# Nanobody variants against a gamma-butyrobetaine hydroxylase-like domain

Our target is the gamma-butyrobetaine hydroxylase-like N-terminal domain-containing protein from Pseudomonadota.

Target sequence: MSALPRAVTVHGASRLLRIEWDDDTESSLPHALLRARCRCAFCTKAARAGAPPQDCSEVALTEAHVMAGTGLNLVFSDGHRRGIYPWAYLRELGAPREAGEVVS

Starting nanobody, numbered sequentially along the chain: DVQLVESGGGLVQAGGSLRLSCAASGFTSDDYTMYWGRQAPGKGREWVSGISSGIGTKAYASSVKGRFTISRDNAKNTLYLQMNNLKPEDTALYYCAKSDDDRYGDDSYWGQGTQVTVSS

Predicted complex (target, then binder):
């Protein structure tokens, strides 16, 4: 049984997407990781042609649109906006931790 | 006809509160992801907060998290943004928008906006 999202926050300065889950855990996902792992049709086609995104270190997440029951549609500063990230995929990319846990 | 009409803006002192409304017509707001954006003088548009269709999962930019609350009243087909502890940097023209399923992802409908001015 997969936890469902309770809240989503886009951190522009630290370049993190934070998802609080309804099981009192949270995921923190770097914007660059999310961009590199986009599975939209354009990115999939580019990867099949041997031209996947190479350097996403400067890409910022600018919008996060919650799609009920499905996941997030993420919009990036490089113009990519068609990527759909299912909740299970987001949990796979960023292993959840207890909410409020400080990483030292 | 799809229409979005924002209201509730105004002049308020820092630390104050405002509630913005976005009255929707021509569609059922609960069927779509709705969101608020803002545009400060001399800057580009900034996404502020969104709410999903159905169960209403909420998303926020960190700059407003904890101060702003998005909500929806399905009986009135209206989207709200409760803004508390306002700061001068919140001064902007605030827009509500409807995300749509389209072939290219560009079919957001925006209202004319409502001006919020926060004085120090």
């Amino acid at each position: 049984m997969s936890a469902l999202p309770r809240a989503v926050t886009v951190h522009g300065a630290s370049r993190l997407l934070r998802i609080e889950w309804d099981d009192d855990t949270e995921s923190s996902l770097p914007h660059a990781l999310l961009r590199a792992r986009c599975r939209c049709a354009f990115c999939t086609k580019a990867a099949r042609a041997g031209a996947p995104p190479q350097d996403c270190s400067e890409v910022a997440l600018t919008e996060a649109h919650v799609m009920a029951g499905t996941g997030l549609n993420l919009v990036f500063s490089d113009g990519h906006r068609r990527g759909i990230y299912p909740w299970a995929y987001l949990r796979e990319l960023g292993a959840p931790r207890e909410a409020g846990e400080v990483v030292s | 006809d799809v229409q979005l009409v924002e209201s509730g803006g105004g002049l308020v002192q820092a630390g104050g509160s405002l509630r913005l409304s976005c009255a929707a017509s021509g569609f059922t707001s609960d069927d779509y992801t709705m969101y608020w954006g803002r545009q400060a003088p001399g800057k580009g548009r900034e996404w502020v907060s969104g709410i999903s269709s159905g169960i209403g999962t909420k998303a926020y930019a960190s700059s407003v998290k904890g101060r702003f609350t998005i909500s929806r009243d399905n009986a009135k087909n209206t989207l709200y943004l409760q803004m508390n502890n306002l700061k001068p940097e919140d001064t902007a023209l605030y827009y509500c928008a409807k995300s749509d399923d389209d072939r290219y992802g560009d079919d957001s409908y925006w209202g004319q906006g409502t001006q919020v001015t926060v004085s120090s």

Every structure and binding effect we discuss is computed, and none has been measured.

## CDR1 and CDR2 at the target's strands

Binding after p.Tyr35Trp and p.Ser52Thr is predicted to be far worse than that of the baseline, our best design so far, which here is the starting nanobody. In that design, binder Tyr35 rests against target His65, and binder Ser52 against target Val66 and Ala68. Both edits add bulk, and the candidate has no reliable pose. Crowding is plausible, though we cannot assign it to either edit.

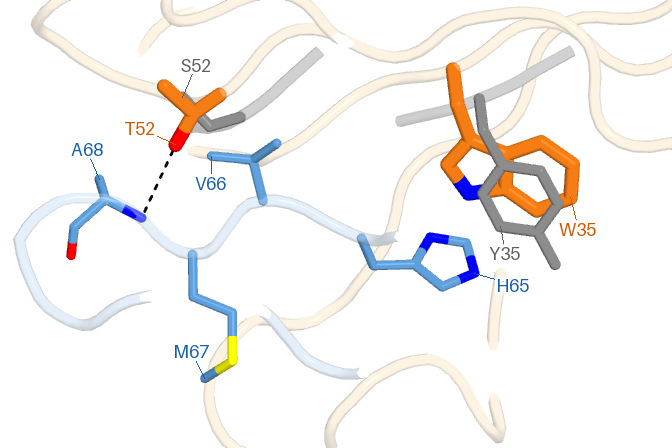
Here are p.Tyr35Trp and p.Ser52Thr near target His65, Val66 and Ala68, with old side chains gray, new ones orange and target residues blue. The close-ups each come from a single predicted structure, whose polar contacts are dashed; the discussion ignores those that don't recur across predictions.

If p.Ser52Thr and p.Asp102Glu are introduced into the binder, predicted binding weakens sharply. Again the model cannot place the nanobody with confidence. Binder Asp102, in CDR3, has no stable partner to lose, so suspicion falls on the recurring threonine, whose extra methyl group may not fit beside target Val66 and Ala68.

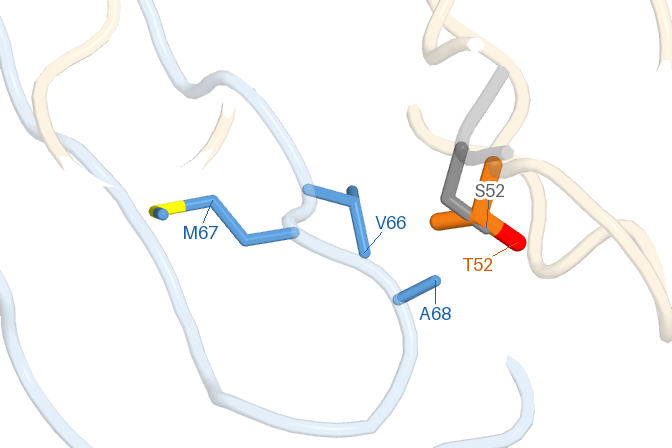
We see p.Ser52Thr with target Val66, Met67 and Ala68.

As for p.Thr57Ser with p.Tyr104Asp, the nanobody ends up binding far worse in the model. Binder Thr57 lies against target Pro5 and Val66, while binder Tyr104 only grazes target Arg81 and Arg82. Serine gives up a methyl group that probably suits those nonpolar neighbours. You might expect aspartate to compensate by attracting the arginines, but no convincing complex emerges, and we stay with the starting design.

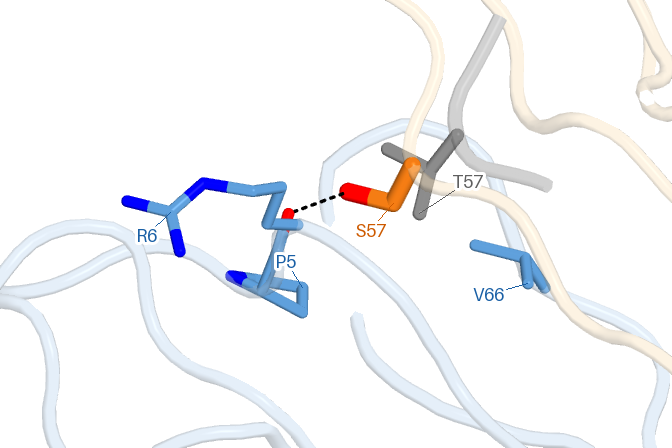
This is p.Thr57Ser beside target Pro5, Arg6 and Val66.

## CDR3 and the target's arginine loop

Were the binder to take on p.Asp102Gly and p.Arg103Lys, the predicted result would be a large improvement in binding. Where Asp102 has no lasting contact, the binder's new Gly102 makes a backbone hydrogen bond to target Asn73. Binder Lys103 merely brushes target Arg82, like the arginine it replaces. Elsewhere, binder Thr33 gains packing with target His65, binder Asp101 meets target Met67, and binder Asp107 forms a salt bridge with target Arg81.

Glycine, being small and flexible, may let the loop settle against the target, although the pairing prevents us from crediting it alone. Both edits enter the baseline.

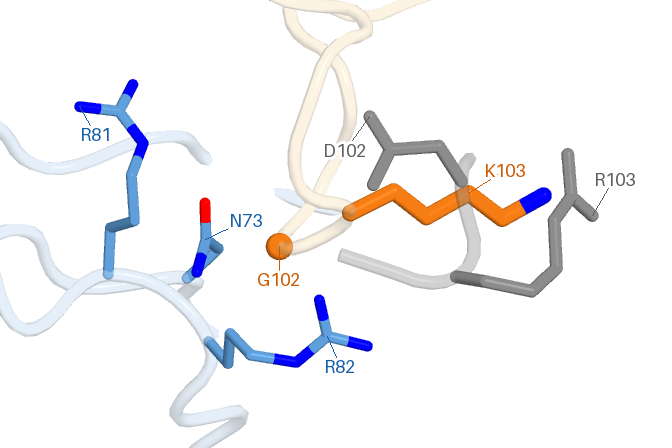
With the old binder laid onto the new pose, we see p.Asp102Gly and p.Arg103Lys near target Asn73, Arg81 and Arg82.

Together, p.Tyr104His and p.Ser108Glu likely make the nanobody a tighter binder than the baseline, by the model's estimate. Binder Tyr104 skims target Arg82, whereas His104 has no steady partner, and binder position 108 has none before or after. The salt bridge from binder Asp107 to target Arg81 actually disappears. The contacts do not explain this gain, and we carry both edits forward.

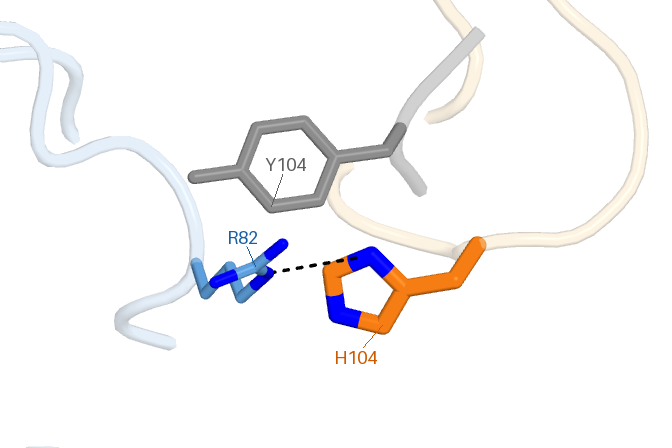
Here is p.Tyr104His beside target Arg82, with the old binder laid onto the new pose.

## Side chains facing the strands, and the middle of CDR3

If p.Ser52Phe and p.Gly102Tyr are tested, the candidate is expected to come out far behind the baseline. Binder Ser52 sits against target Val66 and Ala68, and binder Gly102 now makes only glancing contact with target Asn73 and Arg81. With aromatic rings at both positions, the pose becomes uncertain. Either ring could be too large for its site.

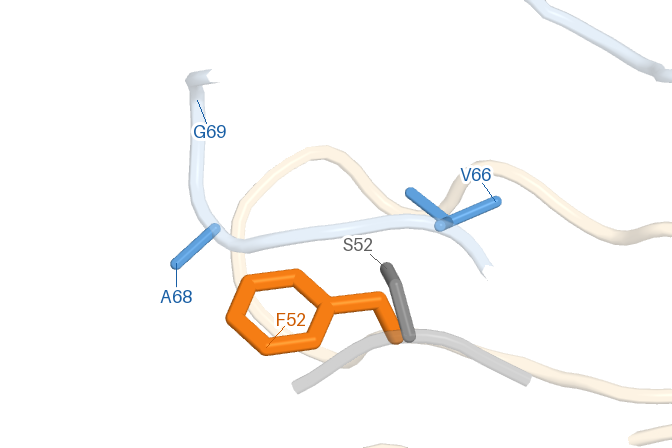
This view shows p.Ser52Phe with target Val66, Ala68 and Gly69.

Binding after p.Ala59Tyr and p.His104Lys is computed to be much worse than that of the baseline. Binder Ala59 packs against target Val8, between binder residues 58 and 60, whose backbones hydrogen-bond to that same valine. Binder His104 has no stable contact to give up. No trustworthy pose remains, and one reasonable inference is that tyrosine pries the paired backbones apart.

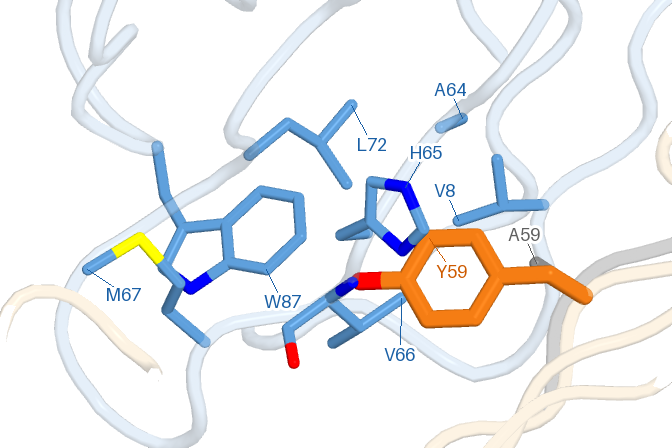
With the variant laid onto the earlier pose, p.Ala59Tyr appears among target Val8, Ala64, Val66, Leu72 and Trp87.

If p.Tyr35Ala and p.Asp101Asn are introduced, modelled binding to the target weakens greatly. Here we do have a pose to read. Binder Ala35 loses the tyrosine's contact with target His65, and although binder Ser99 now touches that histidine, it apparently cannot compensate. Binder Asn101 meets target Met67 just as the aspartate does. That points toward the missing ring, though the lost negative charge may also matter.

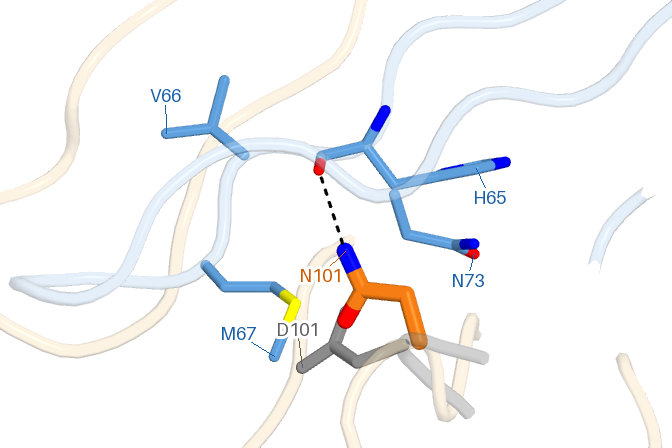
We see p.Asp101Asn with target His65, Val66, Met67 and Asn73.

As for p.Ala59Lys with p.Gly102Leu, the binder ends up with far weaker predicted binding. The model finds no dependable arrangement, so we reason from the baseline. Lysine puts a long, charged chain where a methyl group meets target Val8. Leucine adds bulk and restricts the binder's backbone near target Asn73 and Arg81. Either could be costly.

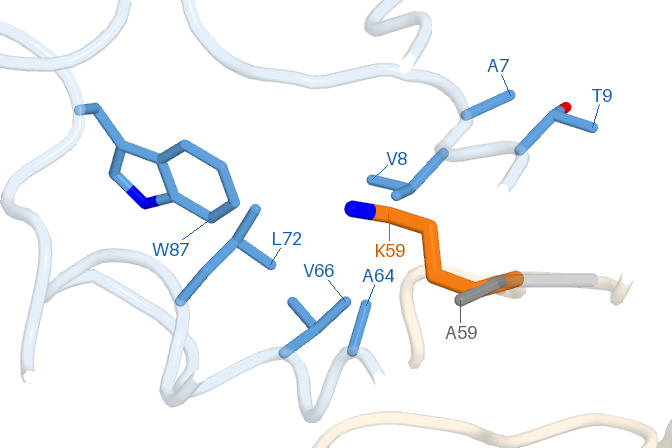
Here p.Ala59Lys is laid onto the earlier pose, near target Val8, Ala64, Val66, Leu72 and Trp87.

Were the binder to take on p.Gly102Ser and p.His104Tyr, the computed result would be a large loss of binding. The restored binder Tyr104 gains packing against target Arg82 and Ile84, while binder Ser102 loses glycine's light touch on target Asn73 and Arg81. So added packing does not guarantee a better design. Perhaps even a small side chain at 102 disturbs the loop.

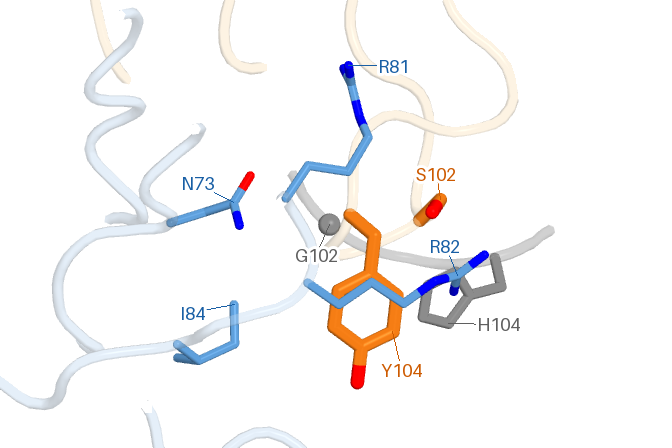
With the old binder laid onto the new pose, p.Gly102Ser and p.His104Tyr appear beside target Asn73, Arg81, Arg82 and Ile84.

The pair p.Ala59Lys and p.Glu108Asp likely makes the nanobody a much looser binder, according to the prediction. Binder Glu108 has no regular partner, and aspartate keeps its charge. The lack of a settled pose therefore seems easier to blame on lysine displacing the alanine against target Val8. Our baseline is unchanged.

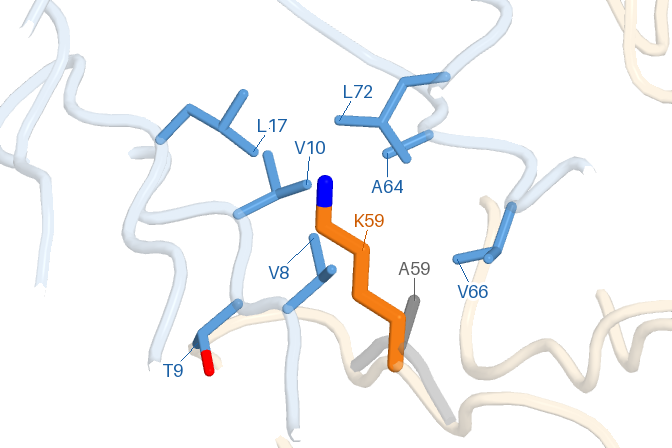
This is p.Ala59Lys laid onto the earlier pose, with target Val8, Val10, Leu17, Val66 and Leu72.

## The CDR2 backbone and the CDR3 loop

If p.Lys58Pro and p.His104Tyr are tested, the prediction is that they come out ahead of the baseline. Binder Pro58 keeps the backbone hydrogen bond with target Val8. Proline has no amide hydrogen to donate, but its carbonyl can still accept one, and its ring may steady this stretch. Binder Tyr104 leans on target Arg82, a contact the histidine lacks.

Nearby, binder Ser99 gains packing with target His65, binder Asp100 forms a salt bridge with target Arg81, and the backbone of binder Gly102 hydrogen-bonds to target Arg82. The same tyrosine edit fares badly alongside Ser102, so we credit the pair, and both edits join the baseline.

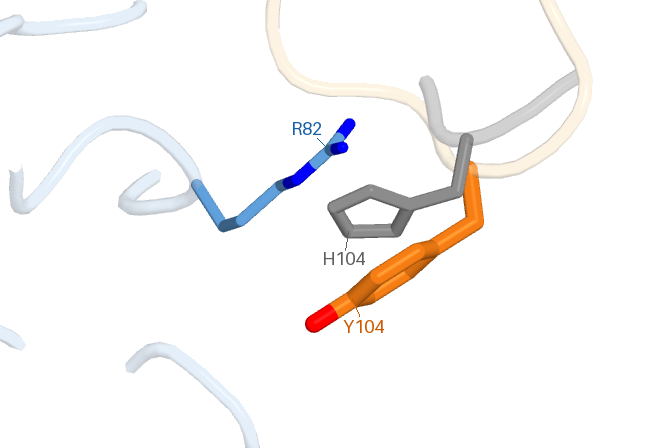
Here is p.His104Tyr next to target Arg82.

Binding after p.Asp100Thr and p.Asp101Asn is predicted to fall far below that of the baseline. Threonine cannot reproduce the salt bridge from binder Asp100 to target Arg81, and asparagine neutralizes the binder residue lying against target Met67. The pose is no longer well defined, which suggests that negative charge helps hold CDR3 near the target's arginines.

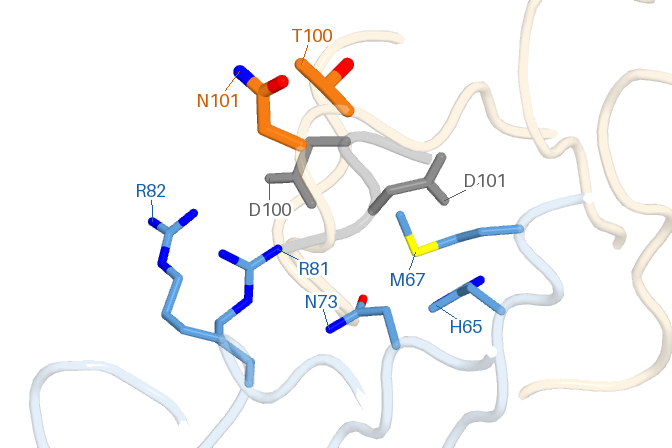
Laid onto the earlier pose, p.Asp100Thr and p.Asp101Asn are shown with target His65, Met67, Asn73, Arg81 and Arg82.

If p.Gly102Ala and p.Tyr104Phe are introduced, binding is expected to weaken. Binder Ala102 loses glycine's backbone hydrogen bonds to target Asn73 and Arg82, and the ring at binder position 104 trades target Arg82 for Met67, Asn73 and Ile84. Target Arg81 gains a hydrogen bond to the backbone of binder Gly105 but loses its salt bridge with binder Asp100. Binder Thr33 and Ser99 also stop packing against target His65. Two small chemical changes seem to rearrange the loop, and we keep neither.

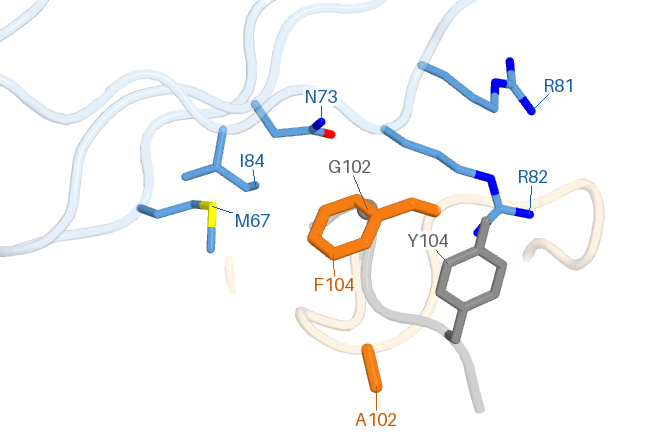
With the old binder laid onto the new pose, we see p.Gly102Ala and p.Tyr104Phe among target Met67, Asn73, Arg81, Arg82 and Ile84.

## Around target Ala68, Val8 and His65

As for p.Ser52Tyr with p.Ser53Tyr, the nanobody ends up binding much worse in the calculation. Binder Ser52 nestles against target Val66 and Ala68, and binder Ser53 only just reaches that alanine. With two tyrosines there is no credible docking. This fits a shortage of room at 52, although that position never changes alone.

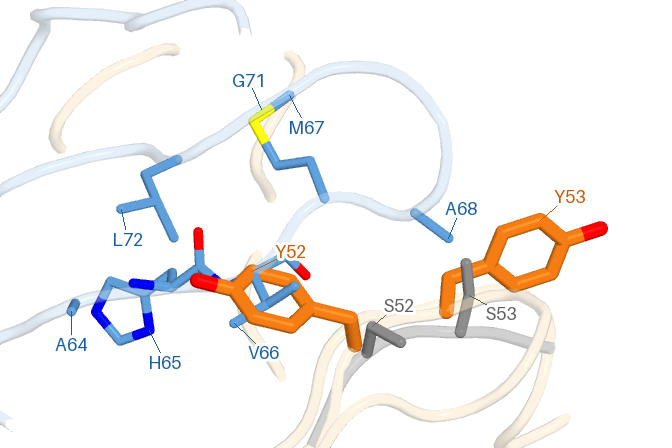
Here p.Ser52Tyr and p.Ser53Tyr are laid onto the earlier pose, beside target His65, Val66, Met67 and Ala68.

Were the binder to take on p.Ala59Lys and p.Ser99Arg, the expected result would be a severe loss of binding. Binder Ala59 contacts target Val8, and binder Ser99 contacts target His65. Both become long, positively charged residues, and the model cannot settle on a complex. Crowding or buried charge may be responsible, and the baseline stands.

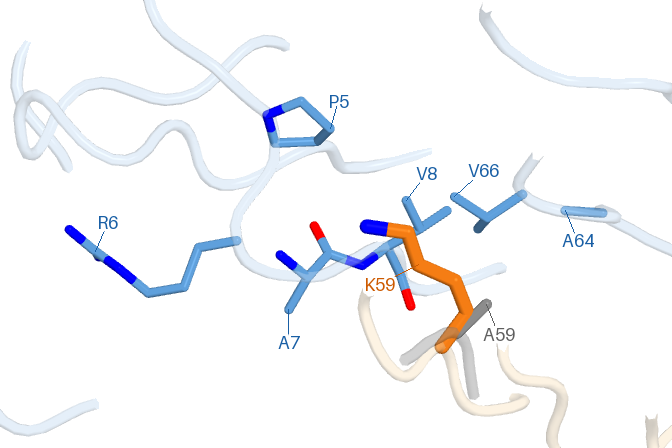
We see p.Ala59Lys laid onto the earlier pose, with target Pro5, Val8, Ala64 and Val66.

## The whole interface

The best design overall carries p.Lys58Pro, p.Asp102Gly, p.Arg103Lys and p.Ser108Glu, with position 104 back at its original tyrosine. It is predicted to bind far better than the start, and its interface is modelled with confidence.

Its sequence: DVQLVESGGGLVQAGGSLRLSCAASGFTSDDYTMYWGRQAPGKGREWVSGISSGIGTPAYASSVKGRFTISRDNAKNTLYLQMNNLKPEDTALYYCAKSDDGKYGDDEYWGQGTQVTVSS

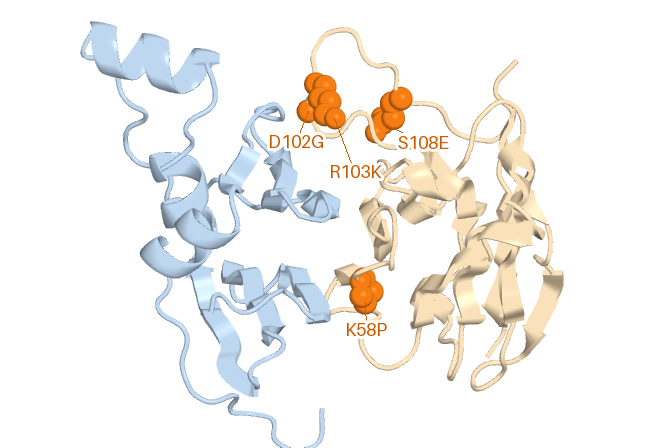
The whole complex shows the target in pale blue and the binder in pale orange, with side chains that differ from the start as orange spheres.

So what does this target want? The predictions favor a binder whose backbone at 58, 60 and 62 pairs with target Val8 and Val10, and proline fits at 58. Binder Trp47 covers target Val10, Glu63 and Ala64, binder Lys65 forms a salt bridge with target Glu20, and binder Thr33 hydrogen-bonds to the backbone of target Val66, though no candidate varies these three binder residues.

Against the strands, the predictions favor small binder side chains, serine at 52 and alanine at 59, along with Thr57 for the nonpolar patch and Tyr35 for target His65. In CDR3, they favor a compact Ser99, acidic Asp100 and Asp101, glycine at 102 with its backbone reaching target Asn73 and Arg82, and, alongside Pro58, tyrosine at 104. Binder Glu108 sits near the like charge of target Glu63, so its own value is unclear.

Because the edits come in pairs, these preferences remain inferences. With that caution, the predictions argue against enlarging binder positions 52 or 59, giving 102 a side chain, trimming 35 or 57, or removing the negative charges at 100 and 101.